The starting design was a 78-residue helical minibinder, modelled against a DUF3168 domain-containing protein from Hyphomicrobiales.

Starting design: RLSREARILVQEVTSRMDKLYGKSGASGDTMEEAIAIFAKVVNAKDPEEFQKYFDQWLPIYKKLGGDDPSLVLELARQ

Target sequence: MTSANMELQKAVYLALSGDAALAAKLGGPNIYDHIPAAAAFPYVTFGQTAVYDWSTDSEVGDEHLFTIHVWARAGGRKQVLEIMELIATRITQAALTLDGHRLINMALQYSQARNDDERDGYHGLLRYRAVTEQA

Backbone model:
Amino acid sequence: MTSANMELQKAVYLALSGDAALAAKLGGPNIYDHIPAAAAFPYVTFGQTAVYDWSTDSEVGDEHLFTIHVWARAGGRKQVLEIMELIATRITQAALTLDGHRLINMALQYSQARNDDERDGYHGLLRYRAVTEQA
Amino acid sequence: RLSREARILVQEVTSRMDKLYGKSGASGDTMEEAIAIFAKVVNAKDPEEFQKYFDQWLPIYKKLGGDDPSLVLELARQ
């Protein structure tokens, strides 16, 4: 049985990578777990996940805090904000399927866009809270 | 299994870290590290492991502009 967290990450990845509007704004399939050495800007990465027990008396479940990062350079803060909006819209509209688990709730908790001096560009962050139950 | 009180504390500390990040000049990498280590603090299996990860988390929390870790110390009592 694949863990709830692995299924959640897979489902989010598939939803984002399959979205035409997002792919057009990224200029390609630039969504990564692990950044390739020569990744072209803009791109999206997944951050680390915090997983906590969220079981009820009747169901085994987990709470997931996970982060999506948007990295841009030439397109600036505006490009980061546009990509963040497309990501948030897609996650809200997608029917995410987790094999062996049920997605109970998925909500944006926090977002921020700012300069990224290290990469001479701009960085967006989206923090999501999801609750899953074992099916 | 976390108690209801512990779940509330976890959500409150996470919210504080997000707000601090939004006001700070800290990098996104620093925030990633803060969230990851905080999860280890919460999931610590005994007081020795809690102290280890708390000691790693606290300097990062201060980089975000945090000045009062009292909510996290309350988790040790849960």

All structures and binding outcomes described here were computed, not measured.

The binder laid its first two helices across the target's β-strands. Along helix 1, Arg7, Val10 and Thr14 met target Trp54, Tyr52 and Leu65, respectively, while Asp18 paired with target Arg127 and Tyr21 lay against target Arg114 and Leu125. On helix 2, Glu32 hydrogen-bonded to target Gln48 and His69, and Ala39 and Val42 rested on target Tyr52.

## Mutant 1: Asp18Thr

Asp18Thr, in helix 1, was predicted to weaken binding. The aspartate had lain against target Tyr110 and formed a salt bridge with target Arg127. Threonine has no charge to offer that arginine, a likely cause, although the mutant could not be placed reliably on the target.

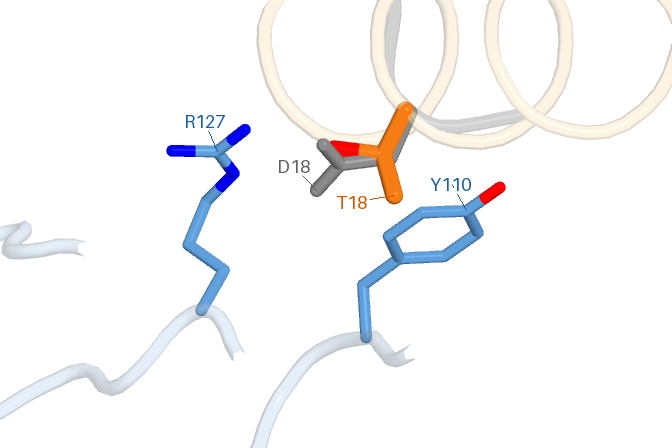
Asp18Thr overlaid on the earlier design's pose near target Tyr110 and Arg127, with the old side chain gray, the new one orange and target residues blue. Each close-up shows one of several predicted models, with close polar atoms joined by dashes; the description keeps to bonds found in a majority of the models.

## Mutant 2: Arg7Lys

With Arg7Lys, in helix 1, the modelled interaction got stronger. Lysine preserved arginine's contact with target Trp54 and its hydrogen bond to the target Ser55 backbone, and also bonded to the backbone of that tryptophan. Its compact charged tip may fit this loop better than arginine's broad one. The change was carried forward.

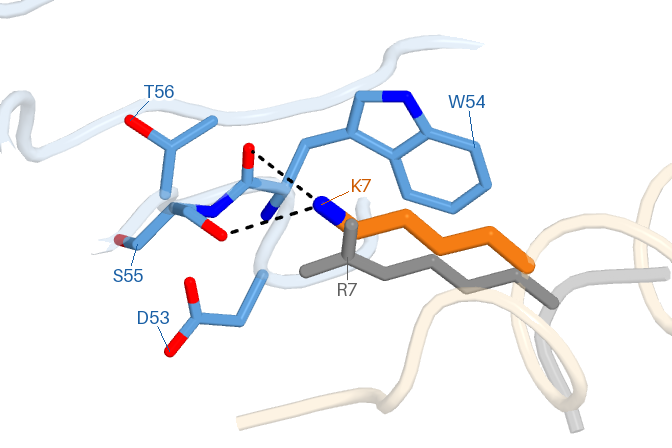
Arg7Lys beside target Trp54 and Ser55.

## Mutant 3: Arg1Tyr

Arg1Tyr, in the N-terminal loop, left predicted binding about the same. A salt bridge with target Asp57 and a hydrogen bond to the target Thr56 backbone gave way to packing against target Ser55 and Thr56. Gains and losses apparently balanced, and Arg1 stayed.

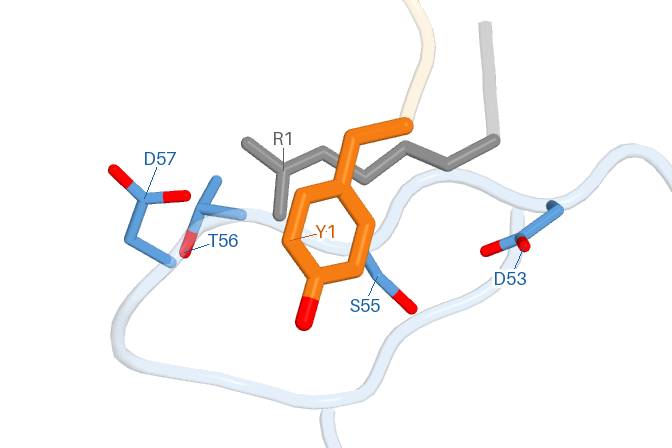
Arg1Tyr with target Ser55, Thr56 and Asp57.

## Mutant 4: Val42Ser

The helix 2 mutant Val42Ser was expected to be a much weaker binder. Valine had covered part of target Tyr52, and the smaller, polar serine probably makes a poor partner for that aromatic ring. Its actual contacts were uncertain, since no dependable arrangement of the complex emerged.

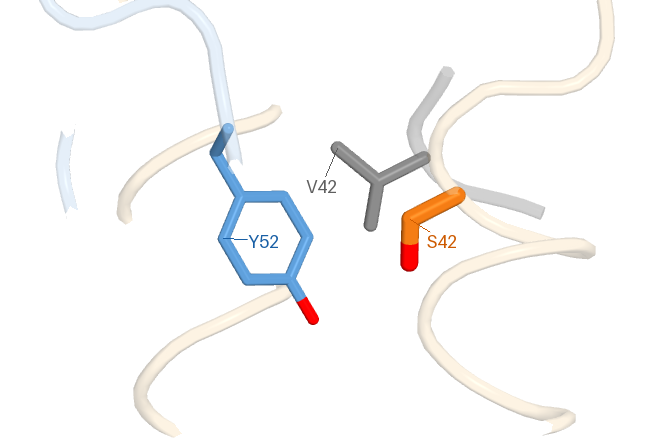
Val42Ser next to target Tyr52.

## Mutant 5: Ala36Val

Ala36Val, in helix 2, outperformed the best design so far in silico. Alanine had only grazed target Gln48, whereas valine settled against it, and binder Ile35 gained contact with target Leu65. The branched side chain seems to have filled spare room, and it was retained.

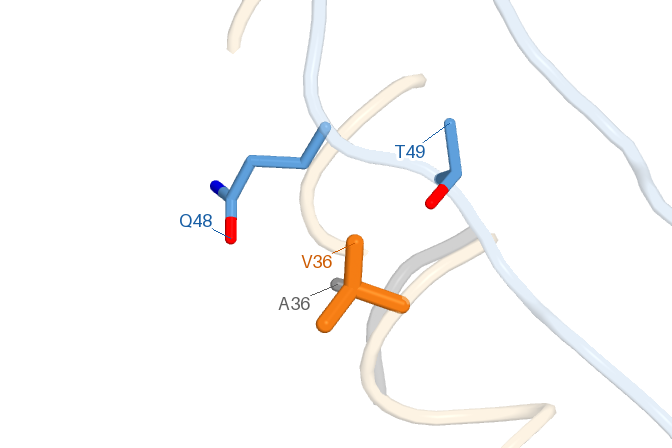
Ala36Val near target Gln48 and Thr49.

## Mutant 6: Phe38Tyr

The modelled interaction became far weaker with Phe38Tyr, in helix 2. Phenylalanine had leaned on target Tyr52. The change adds only a hydroxyl, but burying one without space or a hydrogen-bond partner is costly. That explanation is tentative, because the mutant's position on the target was unresolved.

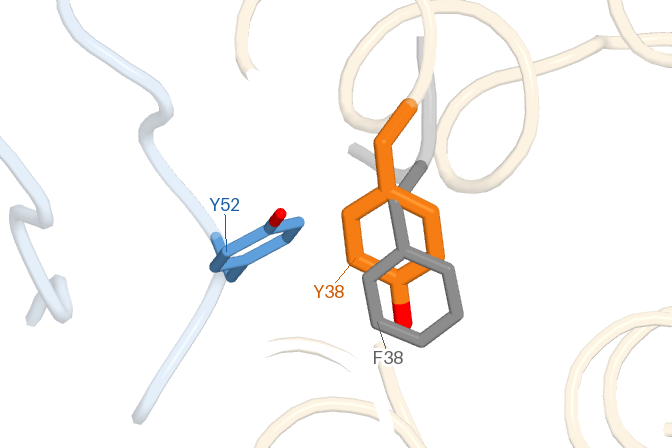
Phe38Tyr beside target Tyr52.

## Mutant 7: Asn43Asp

Asn43Asp, also in helix 2, underperformed in silico. Asparagine had hydrogen-bonded to the backbone of target Val51, while aspartate made no lasting contact. An amide can donate a hydrogen bond to a backbone carbonyl and a carboxylate cannot, which may account for the difference.

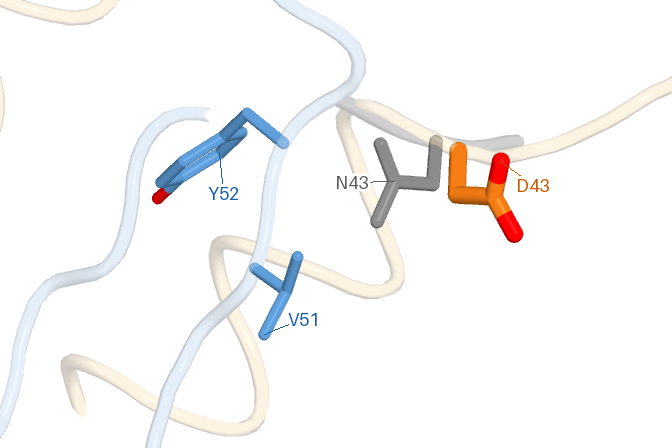
Asn43Asp with target Val51 and Tyr52.

## Mutant 8: Tyr21Val

Tyr21Val, in helix 1, was predicted to weaken binding greatly. Tyrosine had spanned target Tyr110, Arg114 and Leu125, with its backbone bonded to the arginine. Valine reached only target Tyr110. Binder Gly25 and Gly28 picked up backbone hydrogen bonds, but these apparently could not replace the broad surface of a ring.

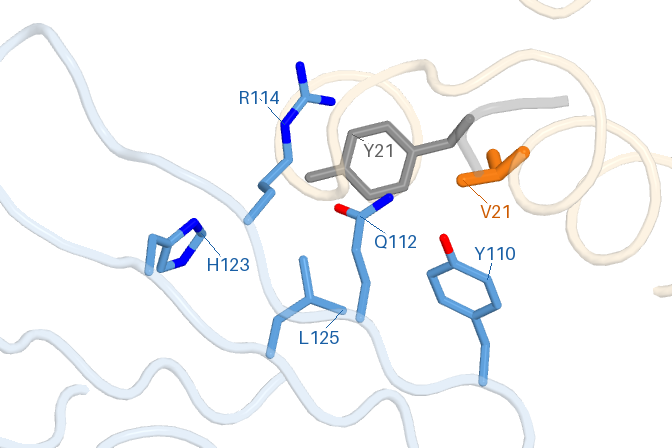
Tyr21Val among target Tyr110, Arg114 and Leu125.

## Mutant 9: Gln11Asn

In silico, the helix 1 change Gln11Asn made little difference. Both amides touched target Trp54 and Arg129, and the shorter one hydrogen-bonded to that arginine instead of target Glu63. The exchange of partners seems to have been roughly even, and it was not adopted.

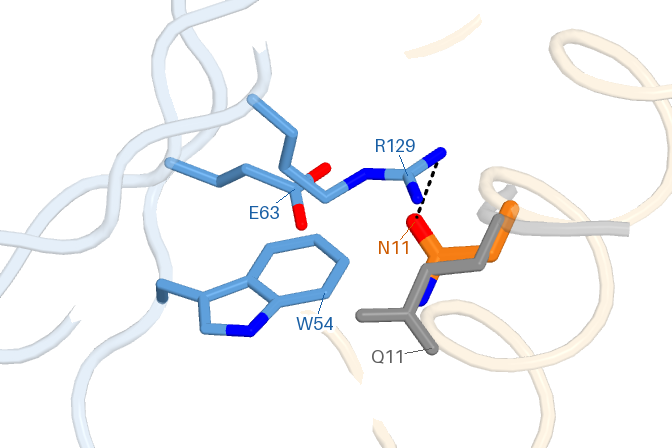
Gln11Asn near target Trp54, Glu63 and Arg129.

## Mutant 10: Asp18Asn + Tyr21Phe

Combining Asp18Asn + Tyr21Phe in helix 1 made the modelled interaction much weaker. Phenylalanine reproduced tyrosine's contacts. Asparagine, however, reduced the salt bridge with target Arg127 to a hydrogen bond and lost aspartate's bond to target Gln109. The missing charge is the likelier cause, though neither change was tested alone.

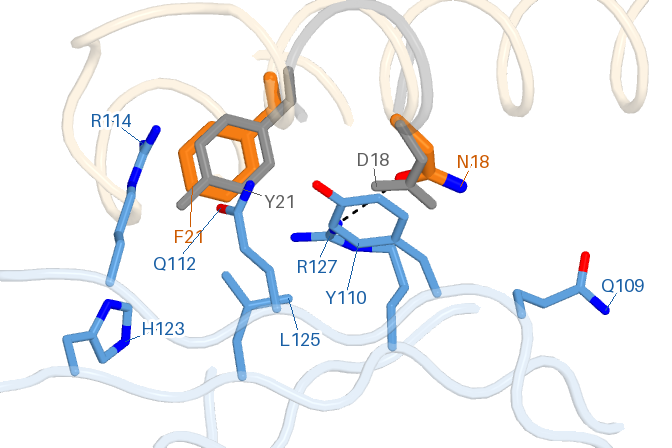
Asp18Asn + Tyr21Phe with target Gln109, Tyr110, Arg114, Leu125 and Arg127.

## Mutant 11: Gln11His

Gln11His was expected to give a stronger binder. Like glutamine, histidine lay against target Trp54 and Arg129 and hydrogen-bonded to target Glu63, so the contacts alone do not explain the gain. A flat, rigid ring may simply fit these neighbors more closely. This became the best design so far.

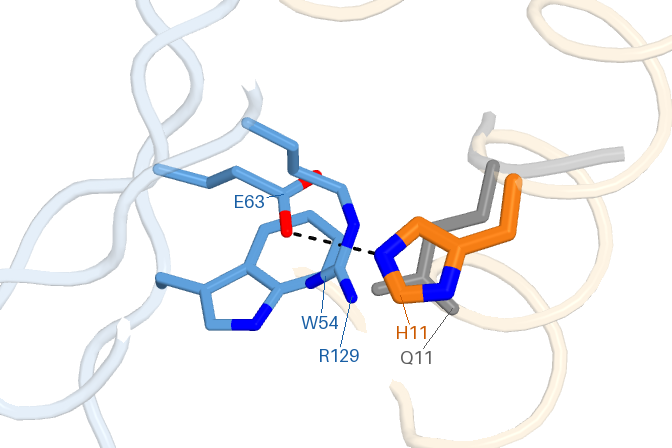
Gln11His among target Trp54, Glu63 and Arg129.

## Mutant 12: Thr14Gln + Asp18Met + Ala26Gly

Thr14Gln + Asp18Met + Ala26Gly, in helix 1 and the following loop, underperformed by a wide margin in silico. Gln14 stayed against target Leu65 and added hydrogen bonds to target Tyr52 and Glu63, while Gly26 preserved a backbone bond to target Arg114. Met18 touched target Arg127 but could not pair with its charge. That loss plausibly contributed, although the effects of the changes cannot be separated.

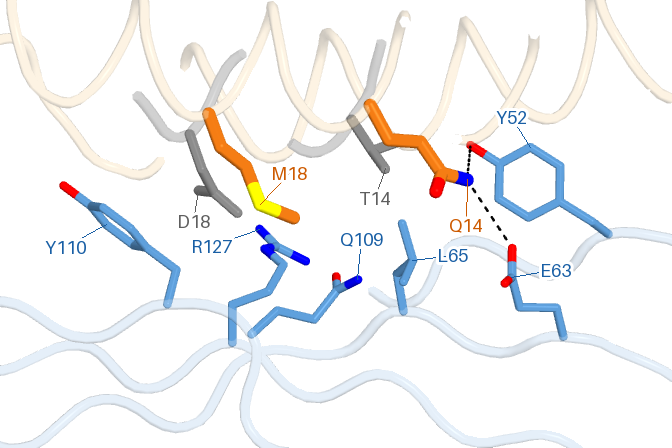
Thr14Gln + Asp18Met near target Tyr52, Glu63, Leu65 and Arg127.

## Mutant 13: Asp18Phe

Asp18Phe was predicted to weaken binding sharply. The ring still contacted target Tyr110 and Arg127, but the salt bridge and the hydrogen bond to target Gln109 disappeared, as did contacts at the binder's N-terminus. Nonpolar bulk appears to be no substitute for a carboxylate here.

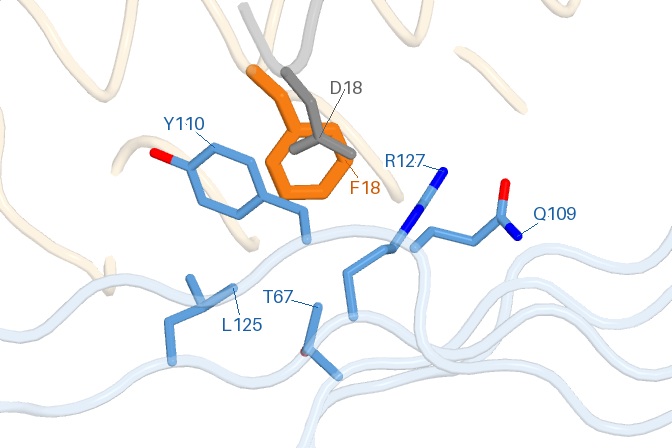
Asp18Phe beside target Gln109, Tyr110 and Arg127.

## Mutant 14: Ala39Met

With Ala39Met, in helix 2, the design was expected to be a far weaker binder. Alanine's methyl group had nestled against target Ala50 and Tyr52, where a long side chain probably has no room. The mutant had no trustworthy placement, so crowding remains an inference.

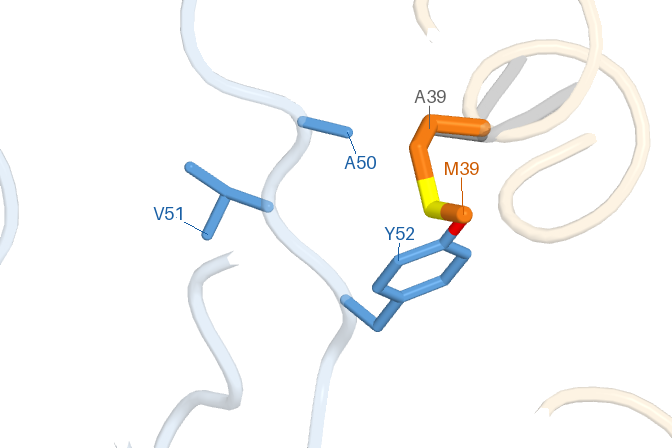
Ala39Met overlaid on the earlier design's pose, with target Ala50, Val51 and Tyr52.

## Mutant 15: Asp18Thr + Ile37Ala

The modelled interaction got much weaker with Asp18Thr + Ile37Ala. Threonine touched target Tyr110 but lost target Gln109 and Arg127. Binder position 37, in helix 2, had no consistent target contact before or after. The drop exceeded that of Asp18Thr alone, so isoleucine may support the binder's own fold, but the two mutants came from different parent designs.

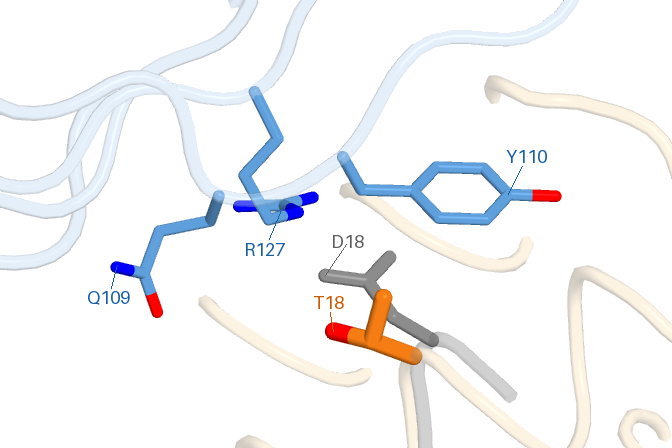
Asp18Thr with target Gln109, Tyr110 and Arg127.

## Mutant 16: Met31Phe + Ile35Leu

Met31Phe + Ile35Leu, one turn apart in helix 2, was predicted to strengthen binding. Methionine had touched only target Arg127, whereas phenylalanine also reached target Thr67 and Leu125. Leucine stayed against the same arginine but gave up target Leu65. Wider coverage of the strands by the ring is a plausible reason, though the credit belongs to the pair. Both changes were kept.

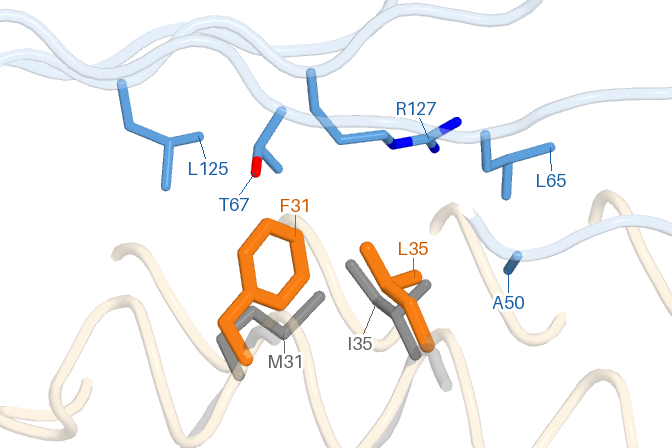
Met31Phe + Ile35Leu near target Leu65, Thr67, Leu125 and Arg127.

## Mutant 17: Asp18Thr + Gly28Ser + Ala76Gly

In silico, Asp18Thr + Gly28Ser + Ala76Gly underperformed the best design so far. Threonine again removed the salt bridge with target Arg127, the most evident liability. Ser28, in helix 2, only brushed target His69, His123 and Leu125, and binder position 76, in helix 4, made no persistent target contact with either residue.

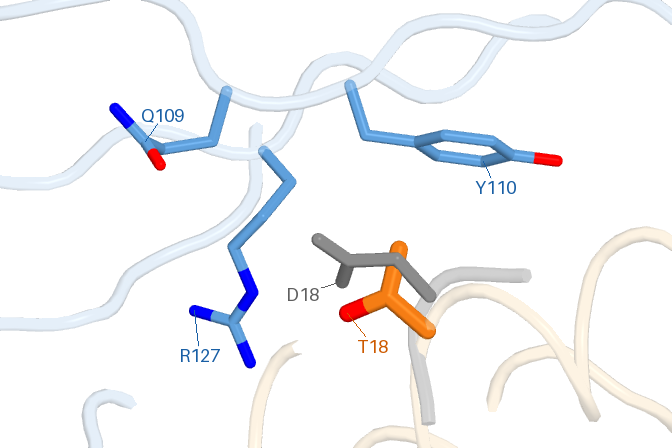
Asp18Thr beside target Gln109, Tyr110 and Arg127.

## Mutant 18: Lys7His

Lys7His weakened the modelled interaction. Histidine remained against target Trp54 but lost the hydrogen bond to the target Ser55 backbone, and binder Leu2 and Val10 lost contact with the tryptophan. A short, mostly neutral ring may suit this loop less well than lysine's flexible, charged chain.

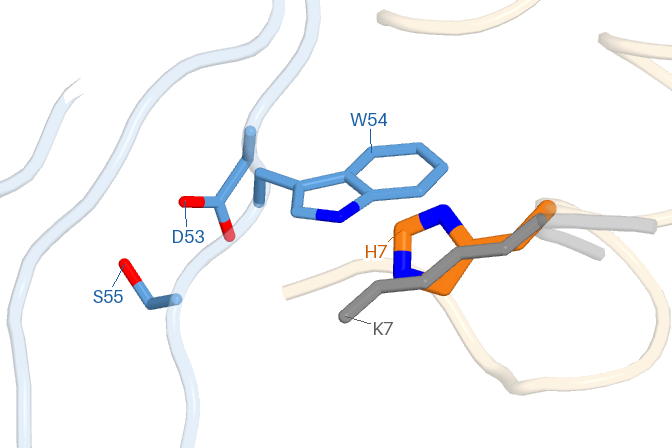
Lys7His with target Asp53, Trp54 and Ser55.

## Mutant 19: Glu5Lys + Gly28Ser + Glu33Asn

The mutant Glu5Lys + Gly28Ser + Glu33Asn was expected to be a stronger binder. In helix 2, Asn33 hydrogen-bonded to target Gln48, where glutamate had made no stable contact. Ser28 skimmed target His69 and His123 as well as target Leu125, which glycine had grazed. Binder position 5, in helix 1, did not engage the target before or after. The new bond or the binder's more positive charge may have helped, but no change was isolated. All three were retained.

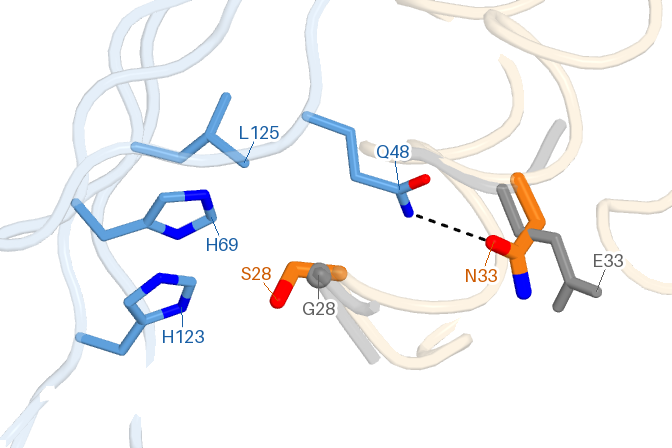
Gly28Ser + Glu33Asn near target Gln48, His69, His123 and Leu125.

## The final design and what the target favors

Mutant 19 was the best design overall and was predicted to bind far more strongly than the start. It carried Glu5Lys + Arg7Lys + Gln11His + Gly28Ser + Met31Phe + Glu33Asn + Ile35Leu + Ala36Val.

Final sequence: RLSRKAKILVHEVTSRMDKLYGKSGASSDTFENALVIFAKVVNAKDPEEFQKYFDQWLPIYKKLGGDDPSLVLELARQ

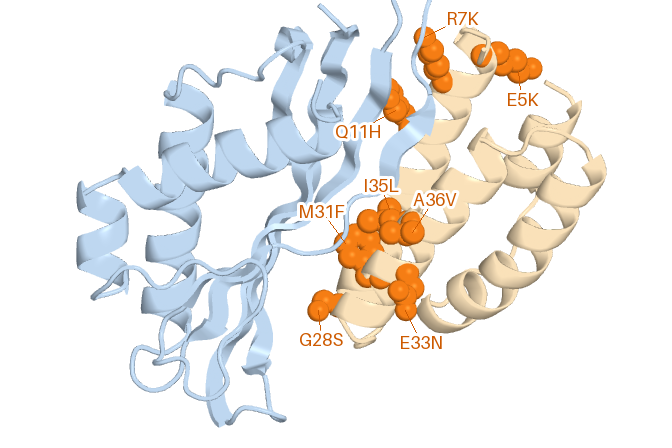
The final complex, with the target pale blue, the binder pale orange and side chains that differ from the start as orange spheres.

The predictions favor a close, nonpolar fit around target Tyr52, supplied by binder Val10, Phe38, Ala39 and Val42. Near target Arg127 and Leu125, they favor a negative charge at binder position 18 and an aromatic ring at 21, supplemented by Phe31 together with Leu35. Around target Trp54, lysine was preferred at binder position 7 and histidine at 11. Helix 2 did best with valine at 36 against target Gln48 and a hydrogen-bond donor at 43 for the target backbone. Binder Glu32 and Asn33 added polar contacts, although their individual worth was not tested.

By the same predictions, a binder should avoid added polarity at positions 38 and 42, bulk at 39, a small side chain at 21, histidine at 7 and an acid at 43. It should also keep Asp18 opposite target Arg127, since every mutant that replaced it, alone or with other changes, was predicted to bind more weakly.